The target was a DUF985 domain-containing protein from Pseudomonadota.

Target sequence: MNNSEKLIKKLQMTPHPEGGHFKESYRDKNISLIYYLLKKNEKSHWHRLTKNEILHFYDGDPLIVSLSKNGIDMHKIILNNSEDQLSHFVVNSGTWFSMETKGEYSLIGCTVSPPFDYNDFELAPKKWEPKKS

Starting nanobody: QWQLVESGGGLVQAGGSLRLSCTASGRSSSILRDGWYRQTAGNEREWVAFIASRGKTIYADSVKGRFTISRDNAKNTVYLQMNSLKPEDTAVYYCARFVYDEERPPVDTYWGQGTPVTVSS

Computed backbone of the complex, before any changes:
Amino acid sequence: MNNSEKLIKKLQMTPHPEGGHFKESYRDKNISLIYYLLKKNEKSHWHRLTKNEILHFYDGDPLIVSLSKNGIDMHKIILNNSEDQLSHFVVNSGTWFSMETKGEYSLIGCTVSPPFDYNDFELAPKKWEPKKS
Amino acid sequence: QWQLVESGGGLVQAGGSLRLSCTASGRSSSILRDGWYRQTAGNEREWVAFIASRGKTIYADSVKGRFTISRDNAKNTVYLQMNSLKPEDTAVYYCARFVYDEERPPVDTYWGQGTPVTVSS
Repeated sequence: MNNSEKLIKKLQMTPHPEGGHFKESYRDKNISLIYYLLKKNEKSHWHRLTKNEILHFYDGDPLIVSLSKNGIDMHKIILNNSEDQLSHFVVNSGTWFSMETKGEYSLIGCTVSPPFDYNDFELAPKKWEPKKS
Repeated sequence: QWQLVESGGGLVQAGGSLRLSCTASGRSSSILRDGWYRQTAGNEREWVAFIASRGKTIYADSVKGRFTISRDNAKNTVYLQMNSLKPEDTAVYYCARFVYDEERPPVDTYWGQGTPVTVSS
């Protein structure tokens, strides 16, 4: 059993609609938090929330986060535990984003405030991606 | 603590329809969402559909337009209406309930035992 499979079992993670695996680990009236894991060749498909989401890098290979505020222009950031990379990032409400690992797996936390609800979630069609206008 | 019981699975010809039911029993707690997953032999469970606490539905691309998730709160039952069934829809279907319980943080997920669906060509 490889490291990502051990983490999925240990954390009792399940497949997420956007791709990858998740486990909601905390919730109250103000905030929700999940573990989120992406394996090699998996993608968090383009999606957006009507709330802010904080991505916290925990473990594994670097995570590529692709972002588009307007659905047209795209840019990328890298999350990692390296001294010269960001270890967390706030995705503002309304911003489209997508994620993939640069290696075997990436494990992150995702914090949403106010607490996440699927009424706040929009998944793009699988073949959709931002385009330069 | 929730117990979930699926029913409605069976054998159906391609193009046919089935309605799966998931009856939940348990104590009063906050229901975050309900969902359906499916699993073929030797493969990981696959997400099919969610219905959120306020009723928004989302579907896997492979089932959009053919499957409808719904919930009857009075009967504490979640449904999956499956139309235009294809052989690739053959799987064991599991319902899942995601809950928040103030007495037992954190969030929990409850699963049924599964109901087999076979779609023959």

All effects on binding described here, like the structures behind them, came from computational prediction and were not measured at the bench.

The first variant was p.Arg54Gly + p.Val107Ile (numbered sequentially, not by an antibody scheme). In the binder, Arg54 of CDR2 formed a salt bridge with target Asp117 and lay against Asn119, while Val107 of CDR3 rested on target Glu24. Predicted binding was weaker, so the starting design remained the incumbent. The variant could not be placed reliably on the target. Losing the arginine's contacts may have hurt, but the two changes could not be separated.

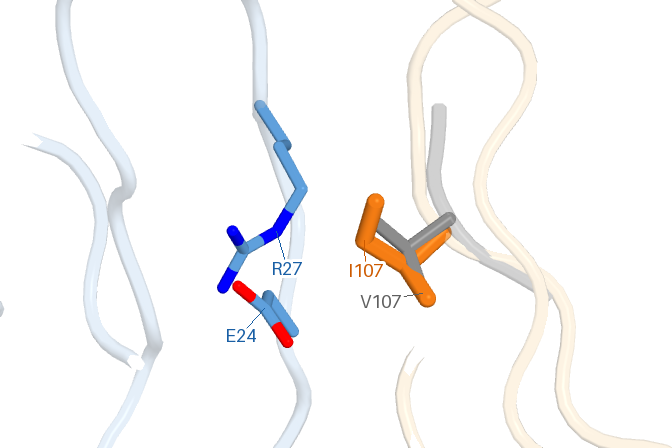
The p.Val107Ile change near target Glu24 and Arg27, with the old side chain in gray, the new one in orange and target residues in blue. Here and below, any dashes link polar atoms that lie close in one sampled model; the description keeps to bonds found in a majority of the models.

Next came p.Tyr100His, at a CDR3 position where the tyrosine leaned on target Arg27. This gave much stronger predicted binding, and the variant became the incumbent. The histidine kept that contact and added a hydrogen bond to the Arg27 backbone. Its smaller ring, with nitrogens able to donate or accept hydrogen bonds, probably fitted this spot better than the long phenol.

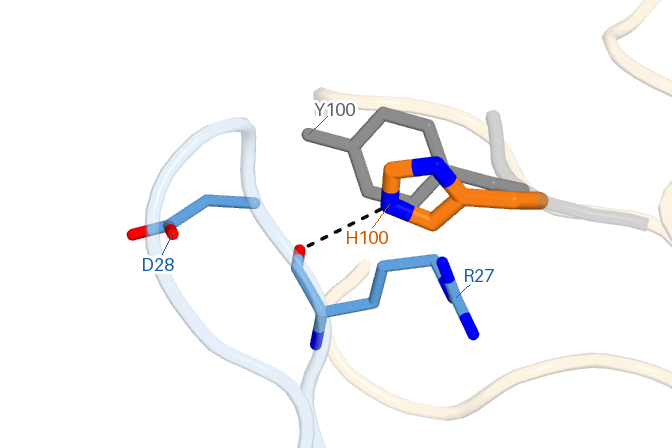
The p.Tyr100His change beside target Arg27 and Asp28.

In p.Ser53Arg + p.Phe98Pro + p.Pro105Leu, the outgoing serine had grazed target Asp117, the phenylalanine had rested on target Phe22, and the proline on target Tyr26. Binding was predicted to be far weaker, and the changes were dropped. No trustworthy arrangement of the complex emerged. Proline at 98 removed an aromatic ring and a backbone NH at the base of CDR3, a plausible liability, though either of the other changes could have contributed.

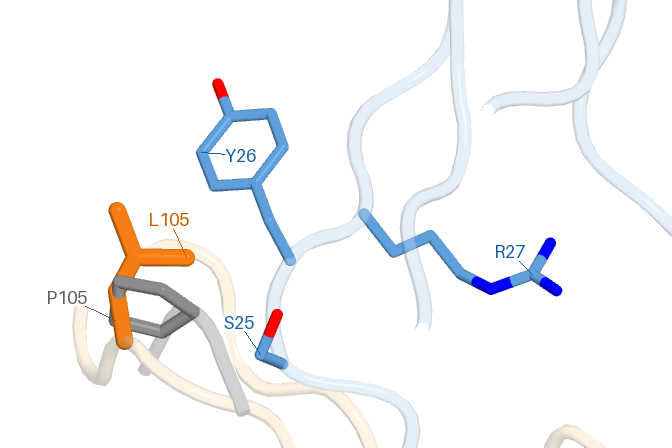
The p.Pro105Leu change with target Ser25, Tyr26 and Arg27.

The single change p.Thr109Pro replaced a CDR3 threonine that had no consistent contact with the target. Predicted binding came out much weaker, and the incumbent stayed. The proline just brushed target Thr14. Nearby, binder Asp108 gained a salt bridge to target Lys23, while binder Pro105 lost its contact with target Tyr26. That suggested a shift in the loop that was unfavorable in this background, although the contacts did not explain the size of the effect.

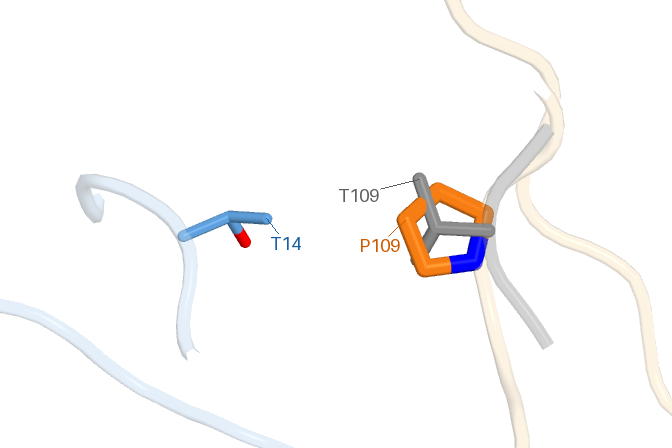
The p.Thr109Pro change and target Thr14.

Then came p.Phe50Tyr + p.Asp108Tyr. Binder Phe50 in CDR2 sat against target Pro17 and Tyr118, and binder Asp108 made only glancing contact with target Lys23. The pair made predicted binding far weaker and was discarded. The modelled complex was too uncertain to read contacts from. A hydroxyl added to a nonpolar contact and the loss of a negative charge near a lysine were both possible causes.

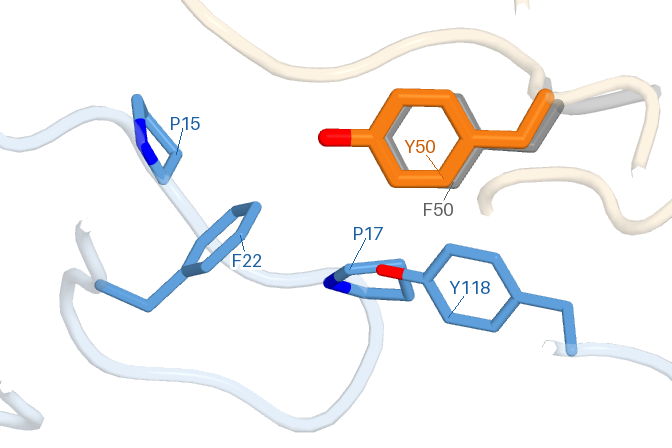
The p.Phe50Tyr change among target Pro15, Pro17, Phe22 and Tyr118.

The variant p.Phe50Ile + p.His100Tyr exchanged the ring lying on target Pro17 and Tyr118 for a branched chain, and reverted the histidine that hydrogen-bonded to target Arg27. Predicted binding was weaker, so neither change was kept. Ile50 still reached both partners, but Tyr100 touched Arg27 without the hydrogen bond. Framework hydrogen bonds also disappeared, from binder Tyr37 to the target Pro15 backbone and from binder Glu44 to target His21. Given the earlier result at 100, the reversion likely accounted for some of the loss.

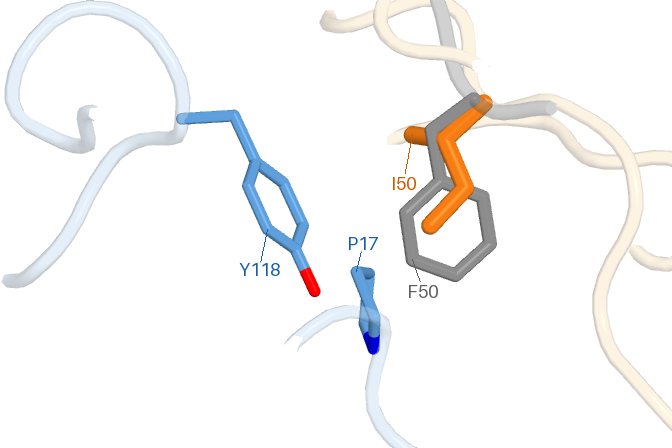
The p.Phe50Ile change with target Pro17 and Tyr118.

With p.Ile58Phe + p.Pro106Gly, the old CDR2 isoleucine had contacted target Pro17, Tyr118 and Phe121, and the CDR3 proline had skimmed target Lys23, Glu24 and Ser25. Stronger predicted binding made this the new incumbent. Phe58 lay against Tyr118 and Phe121 but not Pro17, Gly106 lightly touched the stretch from Glu24 to Arg27, and binder Lys56 lost contact with target Asn119. A ring may have suited the aromatic neighbors, or glycine may have let CDR3 settle along the target strand.

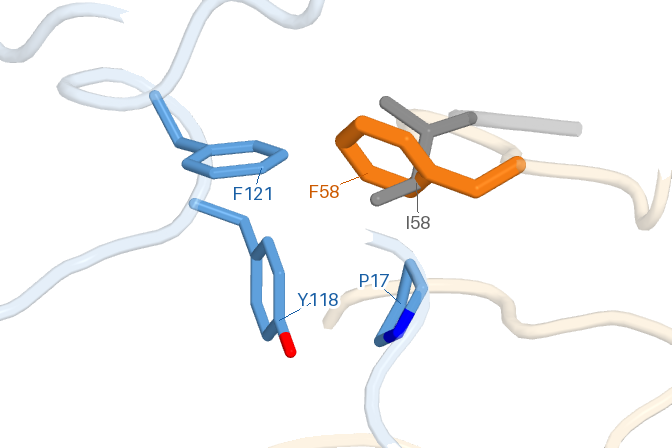
The p.Ile58Phe change near target Pro17, Tyr118 and Phe121.

The following variant was p.Arg33Ala + p.Ala52Gly + p.Thr109Pro. Binder Arg33 in CDR1 made a salt bridge with target Glu24 and, like binder Ala52 in CDR2, touched target Tyr118. Thr109 still had no regular partner. Predicted binding became much stronger, and all three changes were carried forward.

Ala33 stayed against Tyr118, Gly52 only grazed it, and Pro109 brushed target Thr14 and Lys23. Binder Ser53 gained a hydrogen bond to target Asp117, binder Asp61 gained one to the target Lys126 backbone, and binder Phe98 reached Thr14, while binder His100 lost its hydrogen bond to target Arg27. Smaller residues around Tyr118 may have allowed a closer fit worth more than the salt bridge. No single change could be credited, but the proline that had hurt alone was evidently tolerated in this new context.

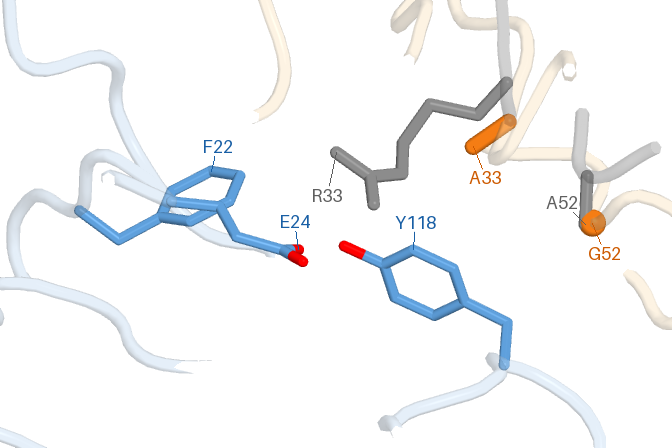
The p.Arg33Ala and p.Ala52Gly changes with target Phe22, Glu24 and Tyr118.

In p.Arg54Lys + p.Val107Thr, the arginine by now only rested on target Asn119. The valine lay on target Glu24, and its backbone hydrogen-bonded to target Lys23 and the Glu24 backbone. Predicted binding was essentially unchanged, and the incumbent stood. Lys54 formed a salt bridge with target Asp117, and Thr107 kept the valine's contacts while adding a hydrogen bond to Glu24. These polar contacts may only have repaid the cost of shedding water.

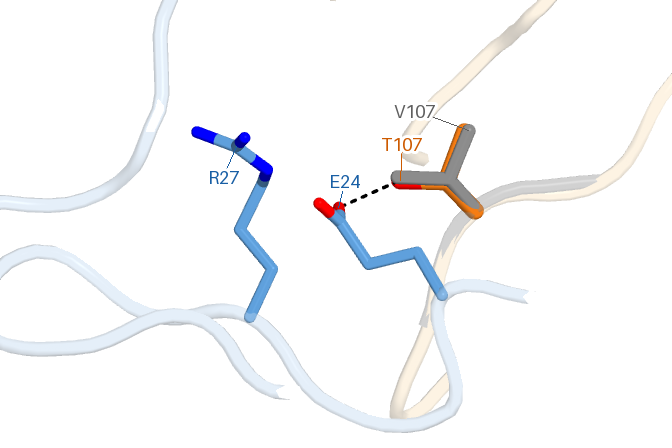
The p.Val107Thr change beside target Glu24 and Arg27.

Next, p.Phe50Tyr + p.Phe58Trp enlarged two binder rings that touched target Tyr118, with Phe50 also on target Pro17 and Phe58 on target Phe121. The result was far weaker predicted binding, and the pair was rejected. Both new rings kept the same partners, but binder Ser53 lost its hydrogen bond to target Asp117. Extra bulk or polarity may have disturbed the seating of CDR2. Tyr50 had now appeared in two large losses, though never alone.

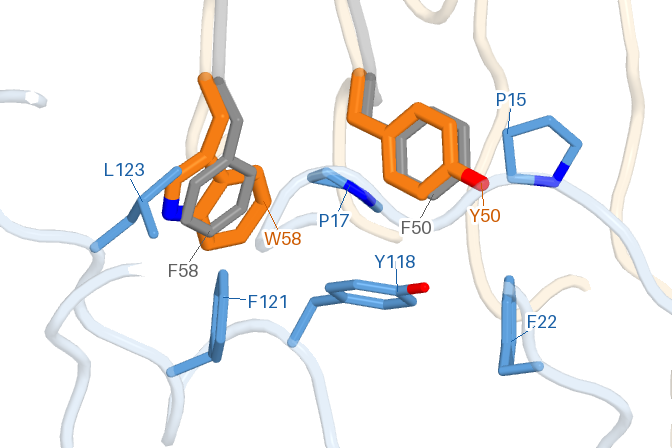
The p.Phe50Tyr and p.Phe58Trp changes amid target residues including Pro17, Tyr118 and Phe121.

The same two phenylalanines, covering target Pro17, Tyr118 and Phe121, were replaced in p.Phe50Val + p.Phe58Met. Predicted binding stayed about level, so the incumbent was retained. Val50 touched only Tyr118, while Met58 kept Tyr118 and Phe121 and extended to target Leu123. Binder Lys56 gained contact with target Asn119 and a hydrogen bond to the Tyr118 backbone. Against that, the hydrogen bonds from binder Tyr37 and Glu44 were lost, as was the contact of binder Phe98 with target Phe22. Gains and losses apparently cancelled, suggesting that this patch accepted nonpolar side chains without requiring rings.

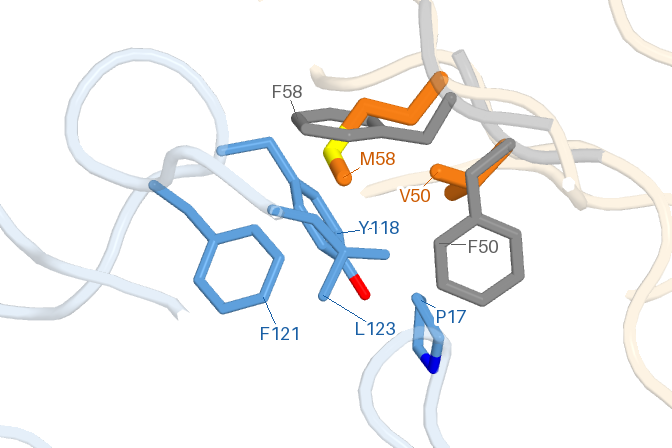
The p.Phe50Val and p.Phe58Met changes with target Pro17, Tyr118, Phe121 and Leu123.

Then p.Val107Thr was tried by itself, on the valine that lay against target Glu24 and bonded through its backbone to Lys23 and Glu24. It made no appreciable difference to predicted binding, and valine stayed. Threonine again preserved the backbone bonds and added its own to Glu24. Binder Lys56 regained target Asn119, and binder His100 its hydrogen bond to the target Arg27 backbone. The extra contacts brought no clear benefit, perhaps because the main chain did most of the work here.

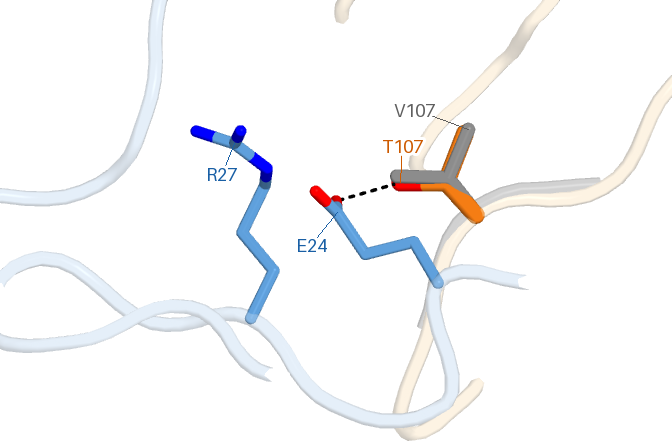
The p.Val107Thr change, shown with target Glu24 and Arg27.

The variant p.Leu32Tyr + p.His100Tyr altered a CDR1 leucine and the CDR3 histidine, both of which leaned on target Arg27. Predicted binding was much weaker, and both original residues were kept. Each tyrosine still touched Arg27, and Tyr32 also reached target Phe116 and Tyr118, so lost contacts did not explain the result. Two large rings may have crowded the arginine. The outcome agreed with the earlier preference for histidine at 100, although the incumbent's histidine now lacked its hydrogen bond.

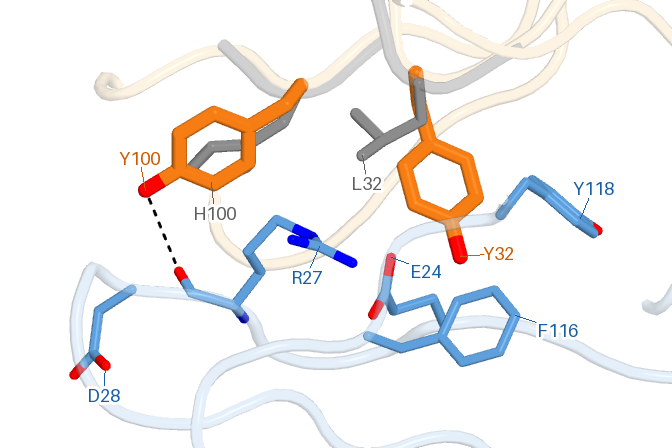
The p.Leu32Tyr and p.His100Tyr changes near target Glu24, Arg27, Asp28, Phe116 and Tyr118.

In p.Phe50His + p.Phe98Leu + p.Val107Ile, Phe50 had covered target Pro17 and Tyr118, Phe98 had covered target Thr14 and Phe22, and Val107 had run alongside target Lys23 and Glu24. Far weaker predicted binding ruled this variant out. His50 kept Pro17 and hydrogen-bonded to Tyr118, Leu98 only grazed Phe22 and Tyr118, and Ile107 preserved the valine's contacts. Binder Leu32 moved from target Arg27 to Tyr118, binder Trp47 reached target Leu123, and binder Glu44 lost its bond to target His21. Poorer nonpolar packing at 50 and 98 seemed the likeliest cause.

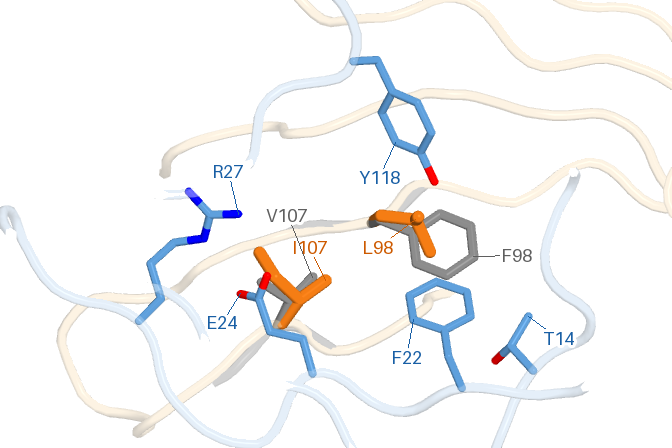
The p.Phe98Leu and p.Val107Ile changes with target Thr14, Phe22, Glu24, Arg27 and Tyr118.

Another variant was p.Lys56Glu + p.Phe98Met + p.Asp108Glu. The CDR2 lysine hydrogen-bonded to the target Phe121 backbone, Phe98 touched target Thr14 and Phe22, and Asp108 formed a salt bridge with target Lys23. Binding was predicted to be weaker, leaving the incumbent in place. Glu108 kept the salt bridge, but Met98 held only Phe22. Glu56 touched target Asn119, lost the backbone bond and sat close to the negative charge of target Asp117. Repulsion and reduced packing could both have contributed.

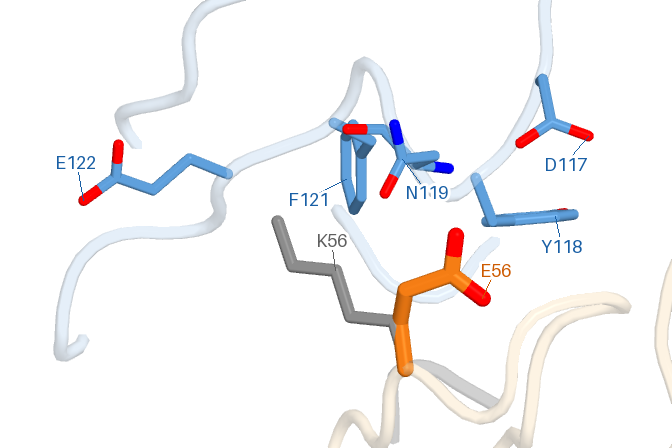
The p.Lys56Glu change among target Asp117, Tyr118, Asn119, Phe121 and Glu122.

With p.Ser53Lys + p.Pro105Trp, the serine had hydrogen-bonded to target Asp117, and the proline's backbone had bonded to that of target Arg27. Predicted binding turned out weaker, and the changes were not adopted. Trp105 kept the backbone bond and lay against target Tyr26, and binder His100 regained its bond to Arg27, but Lys53 found no stable partner. Despite its complementary charge, lysine was probably too long to take the serine's place, though a cost from the tryptophan could not be excluded.

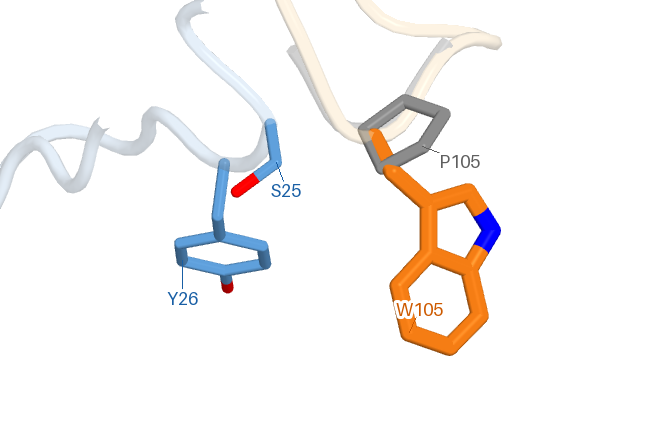
The p.Pro105Trp change beside target Ser25 and Tyr26.

The best design overall was therefore p.Arg33Ala + p.Ala52Gly + p.Ile58Phe + p.Tyr100His + p.Pro106Gly + p.Thr109Pro. Its predicted binding was far stronger than that of the starting nanobody, and its interface was modelled with confidence.

Final sequence: QWQLVESGGGLVQAGGSLRLSCTASGRSSSILADGWYRQTAGNEREWVAFIGSRGKTFYADSVKGRFTISRDNAKNTVYLQMNSLKPEDTAVYYCARFVHDEERPGVDPYWGQGTPVTVSS

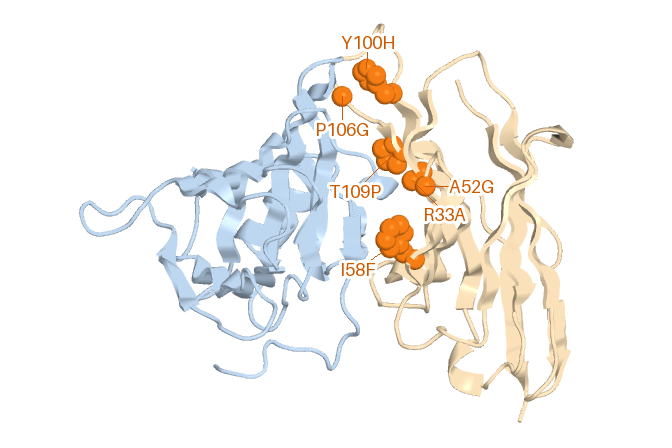
The whole final complex, with the target in pale blue, the binder in pale orange and the side chains that differ from the start as orange spheres.

For this target, the predictions favored nonpolar cover over its Pro17, Tyr118 and Phe121. Phenylalanines at binder positions 50 and 58 supplied it, and valine with methionine did about as well, alongside small residues at 33 and 52. In CDR3 they favored Phe98 against target Thr14 and Phe22, and histidine over tyrosine at 100, which shared target Arg27 with binder Leu32. The preferred loop, containing Gly106 and Pro109, held the target's Lys23 to Arg27 strand through backbone hydrogen bonds from 105 and 107 and a salt bridge from Asp108. Around these sat a short hydrogen-bonding side chain at 53, lysine at 56, and framework contacts from Tyr37, Glu44, Trp47, Asp61 and Trp111, which were never varied.

The predictions disfavored variants with polar rings at 50, tryptophan at 58, tyrosine at 32, long basic residues at 53, an acid at 56 or a replacement for Phe98, although each of these warnings came from combined changes. Extra polar contacts at 54 and 107 brought no predicted gain, and proline at 109 was favored only in company with other changes.